# Minibinder design against a Mesorhizobium HEPN domain-containing protein

Target sequence: MGDAAAKKPKVIHGKDMTAYGVFCLAQTYRMSADALGQIGPQMSDHPRRLLYFQALENYLRSFQLLGGTTPEDVRDYNHNFAARLTACKALGLQLPKEVQDFIQSPKRSKEYVRIRYDYRLDKQGVPWQAERTMERLRAVVAEVEKAVDVTVQASNPEFIMLADIKLTKISASGP

Starting binder: GLSYKEIAEEALDQAEKLVTEKEKEYIELLRKNMGVKSEEELEDFVDYVGIFVEDKDVEELMKKVEELKQ

All structures and binding outcomes here were computed, not measured.

## Binder helices 3 and 4

The first mutant, I51→M in binder helix 3, was a predicted loss for binding. I51 had packed against target R49 and E111, and its backbone had hydrogen-bonded to target T133. The mutant could not be placed reliably on the target, so its contacts were unknown. A compact, branched side chain may have suited this spot better than a long, flexible one. The starting design remained the baseline.

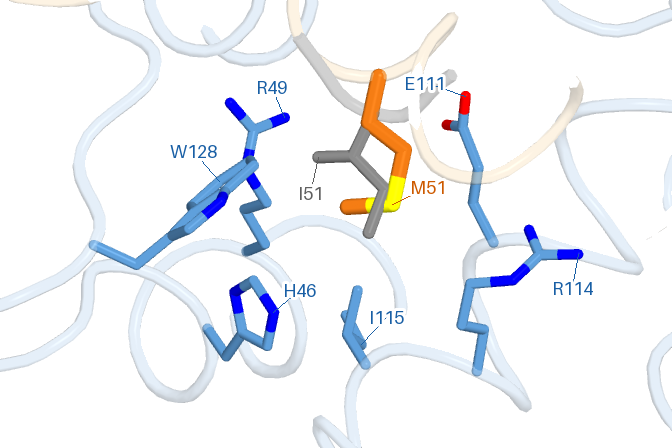
The I51→M swap, with the old side chain in gray, the new one in orange and target residues, including R49 and E111, in blue. Each close-up shows one of several predicted models, with close polar atoms joined by dashes; the text counts only contacts that most of the models share.

The binder with I51→F and F52→W was predicted to underperform the baseline by a wide margin. F52, next to I51 in helix 3, had rested against target W128 and A130. Again no trustworthy model of the complex emerged. Enlarging both neighbors may have overcrowded the site, but the loss could not be assigned to either swap, and both were dropped.

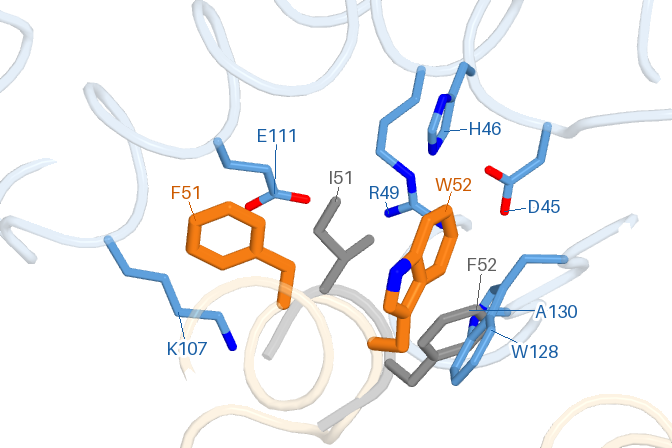
I51→F and F52→W near target R49, E111, W128 and A130.

As far as binding the target went, V58→Y in helix 4 was predicted to be beneficial. Both valine and tyrosine packed against target K107, and elsewhere binder Y48 gained a hydrogen bond to target W128. The ring may have covered the lysine's hydrocarbon stem more fully, although the unchanged partner left the cause uncertain. This mutant became the baseline.

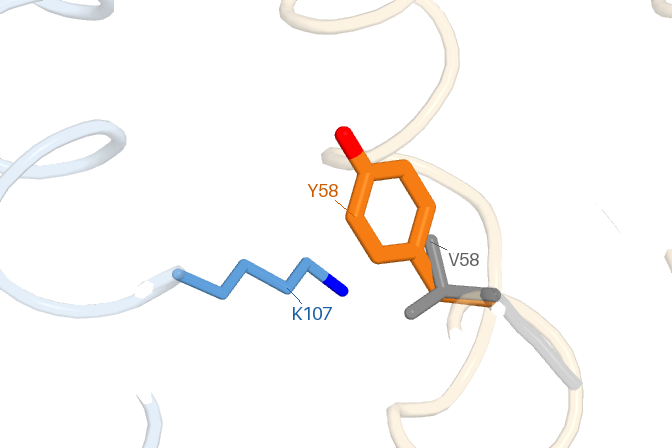
V58→Y beside target K107.

Together, L18→F in helix 1 and E41→D and Y48→R in helix 3 were expected to weaken binding. Binder position 18 kept its backbone hydrogen bond to target R132, while the shorter D41 lost the salt bridge to target R120. Y48 had hydrogen-bonded to target H46, D118 and W128 and packed against H46, R114, Y119 and W128. Arginine lay instead against target R114, D118 and R120, close to the positive charge of R120. That looked the likeliest cause, though this mutant alone could not show it. None of the swaps was kept.

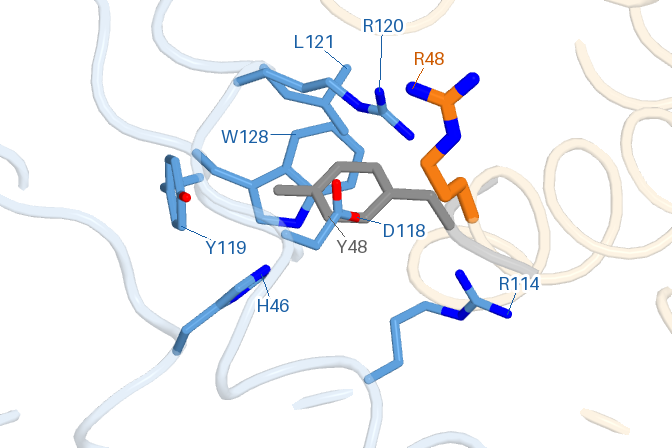
Y48→R among target H46, R114, D118, R120 and W128.

Following E41→D, D47→E and D55→F, the binder was modelled as binding more weakly than the baseline. In helix 3, D41 held the bridge to target R120 this time, and E47 settled against target K110 and R114, which D47 had only grazed. In helix 4, D55 had formed salt bridges with target K107 and R108, whereas phenylalanine lay against target D101 and S105. Binder Y48 also lost its hydrogen bonds to target D118 and W128. Removing an acid from a basic patch was a plausible cost, though it was not tested alone. The baseline stood.

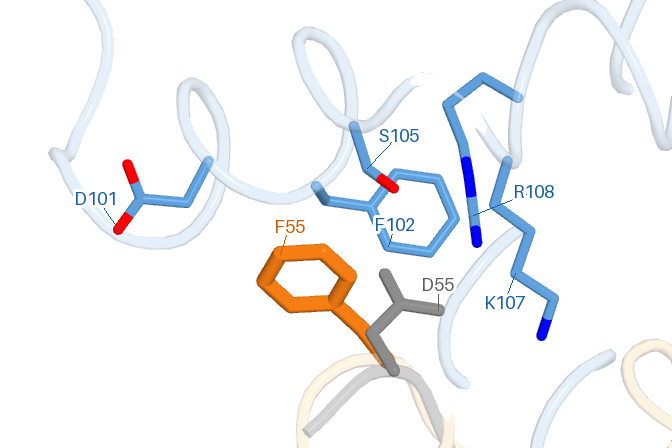
D55→F near target D101, S105, K107 and R108.

## The target surface around R114 and Y119

In the mutant carrying only Y48→R, predicted recognition of the target was poorer than in the baseline. Arginine touched target R114 and D118 but gave up the tyrosine's hydrogen bonds and sat near the like charge of R114. Binder L30 and F45 came away from target Y119, and binder N33 from target L121. A new salt bridge from binder D47 to target R114 apparently did not compensate. The swap was thus unfavorable by itself and was discarded.

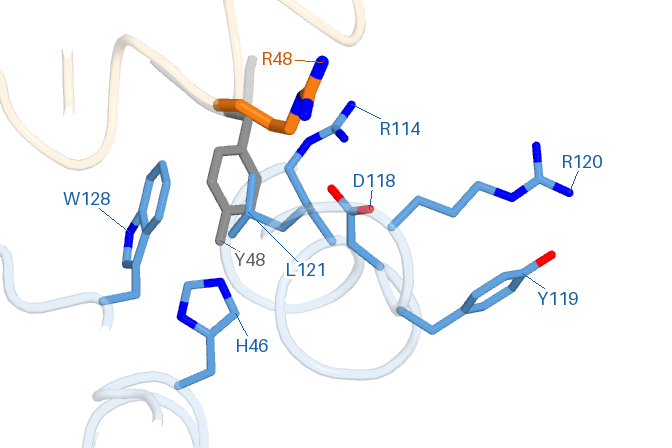
Y48→R with target R114, D118, Y119 and L121.

Pairing L29→V in helix 2 with Y48→R was a computed loss for binding. Valine preserved the leucine's contact with target V126. R48 again sat close to the positive charge of target R114, and binder L30 and F45 again lost target Y119. The resemblance to the single mutant pointed to the arginine and said little about the valine. The baseline was unchanged.

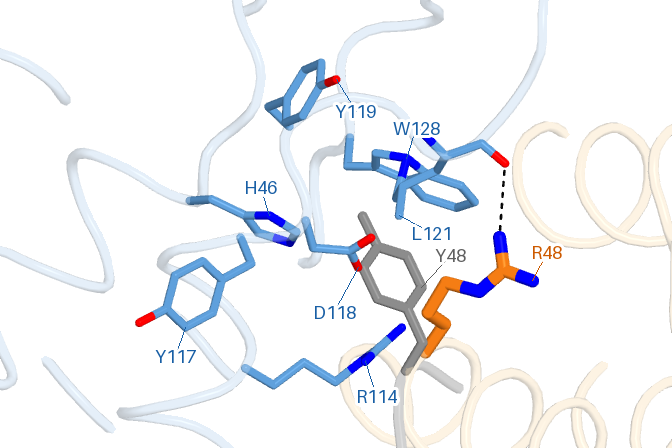
Y48→R beside target R114, Y117, Y119 and L121.

The binder with N33→Y and Y48→R was predicted to fall short of the baseline. In helix 2, position 33 traded contact with target L121 for Q124. R48 formed a salt bridge with target D118 and touched W128, but remained near R114, and binder L30 and F45 lost their hold on target Y119. Pairing with an acid seemed too little to replace the tyrosine in these otherwise basic surroundings. Neither swap went forward.

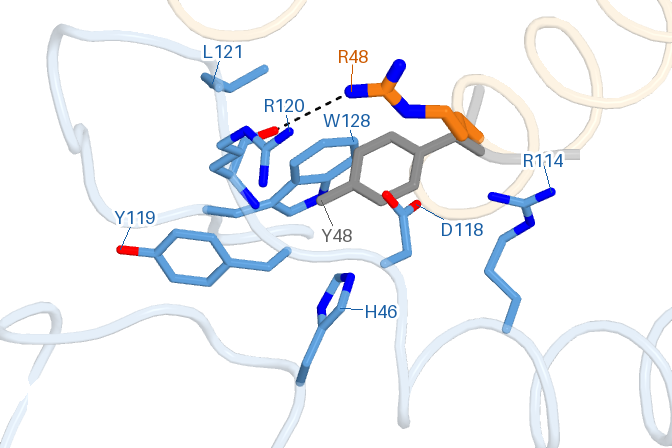
Y48→R near target R114, D118, Y119 and W128.

## Binder helices 2 and 3

For binding the target, E25→K in helix 2 was computed to be beneficial. Neither side chain made a lasting contact with the target, so the contacts did not explain the result. Reversing a surface charge can alter helix stability or longer-range electrostatics, but either was only a possibility here. K25 joined Y58 in the baseline.

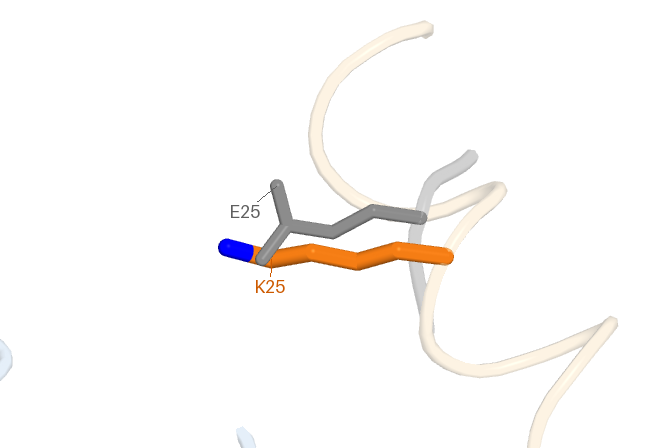
E25→K on the binder, with no target residue near enough to be drawn.

F52→M in helix 3 was expected to leave binding about as it was. Methionine packed against target W128 and A130, just as phenylalanine had. Other contacts shifted in both directions: binder Y26 gained a hydrogen bond to the backbone of target Q129, for example, while binder E23 lost its bond to the backbone of target E131. A flexible hydrophobic side chain could apparently stand in for the ring. The baseline retained F52.

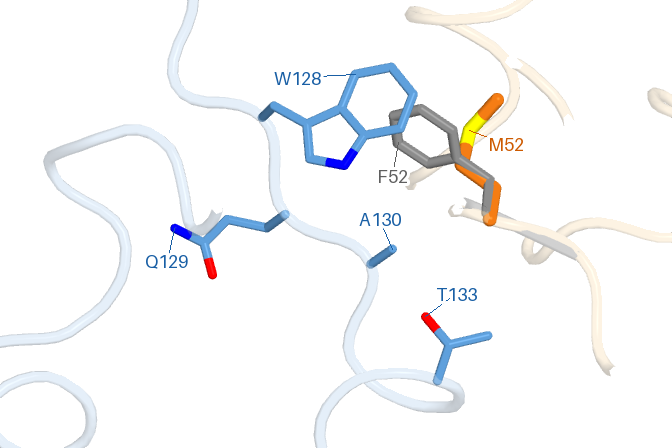
F52→M beside target W128, Q129, A130 and T133.

Following Y48→R, now on the baseline containing K25, the binder was predicted to hold the target more weakly. Arginine formed a salt bridge with target D118 but lay near the like charge of R120. The tyrosine's contacts with target H46, Y119 and W128 disappeared, as did the packing of binder L30 and F45 on Y119. This suggested that Y48 also helped to organize its neighbors' contacts. The swap was set aside.

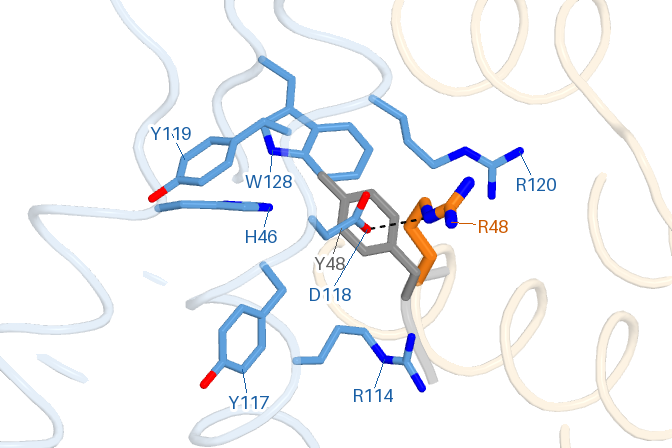
Y48→R among target H46, D118, Y119, R120 and W128.

In the mutant with D44→E and Y48→R, modelled recognition of the target was poorer than in the baseline. The longer E44, in helix 3, still touched target R114 but no longer formed a salt bridge with it. R48 again paired with target D118 close to R120, and binder L30 and F45 lost target Y119. Binder D47 gained salt bridges to target K110 and R114, which seemingly could not make up for the lost aromatic packing. Both swaps were dropped.

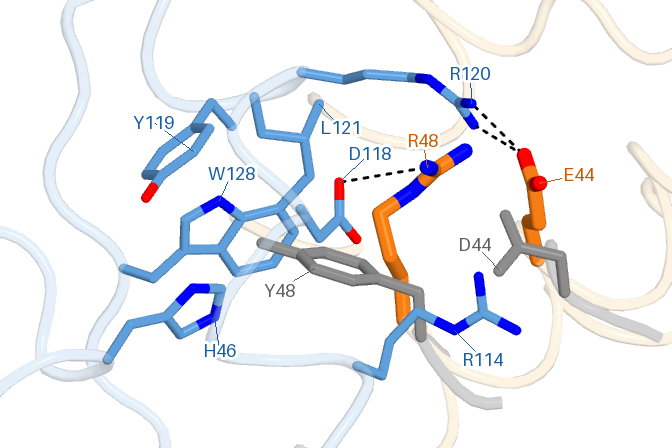
Y48→R and D44→E near target R114, D118, Y119 and R120.

## The target stretch from Y119 to R136

The helix 2 pair L30→F and N33→I was a predicted gain for binding. F30 kept the leucine's partners, target Y119 and W128, and offered them an aromatic ring. N33 had touched target L121, whereas I33 packed against target Y119, R120 and W128 and made a backbone hydrogen bond to R120. Binder Y48 let go of target W128 and lost its hydrogen bond to H46, but gained contact with target Y117 and a hydrogen bond to the backbone of R114. Binder D47 also formed a salt bridge with R114. Fuller hydrophobic cover of the target's aromatic residues was a reasonable explanation, though neither swap was tested alone. Both entered the baseline.

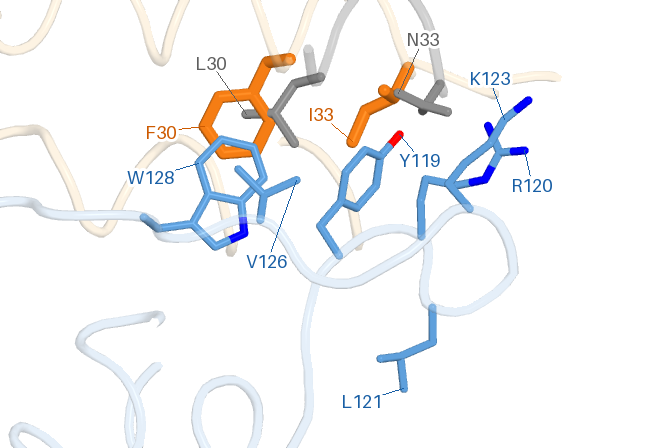
N33→I and L30→F with target Y119, R120, L121 and W128.

The binder with L29→V, I33→Y and E54→M was predicted to outbind the baseline. V29 touched target V126 as well as W128. Y33 kept the backbone hydrogen bond to target R120 but moved its packing to target K123. In the loop after helix 3, M54 gave up the glutamate's salt bridges to target R132 and R136 and lay against R132, T133 and R136. Binder Y26 also gained contact with target P127, and binder F52 a backbone hydrogen bond to target R132. The added packing may have outweighed the lost charge pairs, but no single swap could be credited. All three were carried forward.

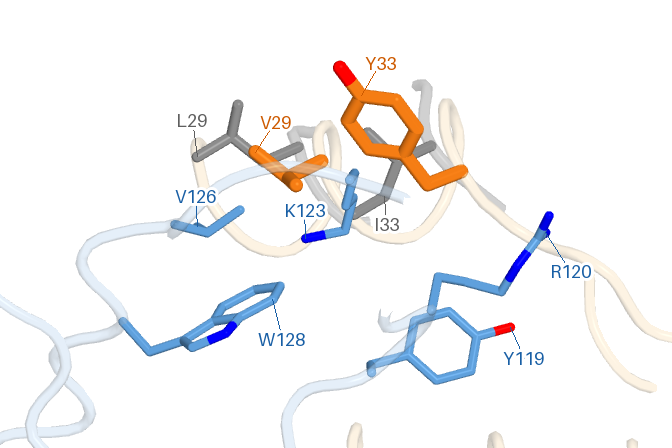
I33→Y and L29→V near target R120, K123, V126 and W128.

As far as binding went, Y48→R combined with the reversion M54→E was predicted to be strongly detrimental. E54 recovered its salt bridges to target R132 and R136. R48 paired with target D118 near the like charge of R120 and lost the tyrosine's packing on H46, Y117 and Y119. Binder F30 also left target Y119, binder Y33 lost its backbone bond to target R120, and binder K22 lost its salt bridge to target E131. The arginine probably contributed, given its earlier behavior, but the reversion's share was unknown. Neither swap was kept.

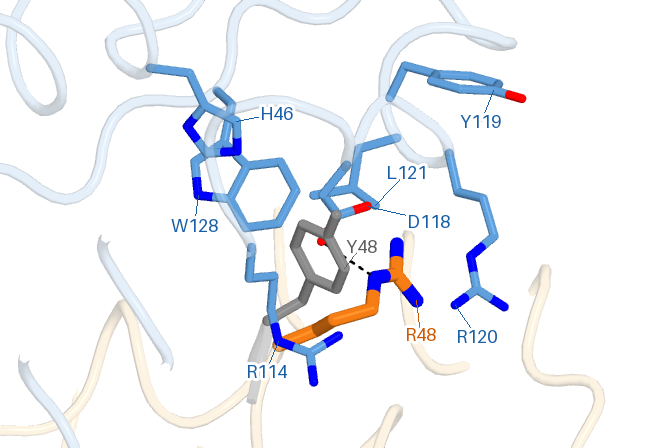
Y48→R beside target H46, R114, D118, Y119 and R120.

## The whole interface

The best design carried E25→K, L29→V, L30→F, N33→Y, E54→M and V58→Y. It was predicted to bind far better than the starting binder, and its interface was modelled with confidence.

Final binder: GLSYKEIAEEALDQAEKLVTEKEKKYIEVFRKYMGVKSEEELEDFVDYVGIFVMDKDYEELMKKVEELKQ

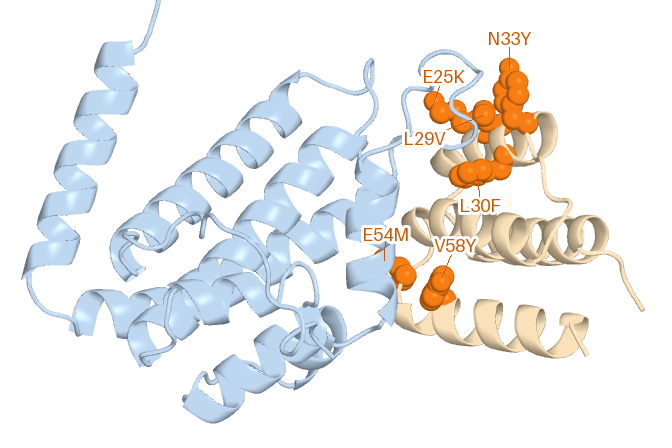
The final complex, with the target in pale blue, the binder in pale orange and the side chains that differ from the start as orange spheres.

The predictions favored a binder that laid aromatic and other hydrophobic side chains along the target loop from Y117 to A130. Binder Y26, V29, F30, F45, Y48 and F52 formed this surface, and methionine served about as well at position 52. At binder position 33, isoleucine and tyrosine each appeared in an improved mutant with a backbone hydrogen bond to target R120. Isoleucine was preferred at binder position 51, against target R49 and E111, and tyrosine at 58, against target K107. Lysine was favored at binder position 25 without any evident contact.

Around that surface, the favored design kept acids facing basic target residues: binder D44 and D47 at R114, and binder D55 at K107 and R108. Not every charge pair was needed, since it also laid binder M54 along target R132 and R136. The predictions argued most consistently against arginine in place of binder Y48. They also disfavored methionine at position 51, enlarging 51 and 52 together and, less certainly, replacing the acid at 55 with an aromatic ring.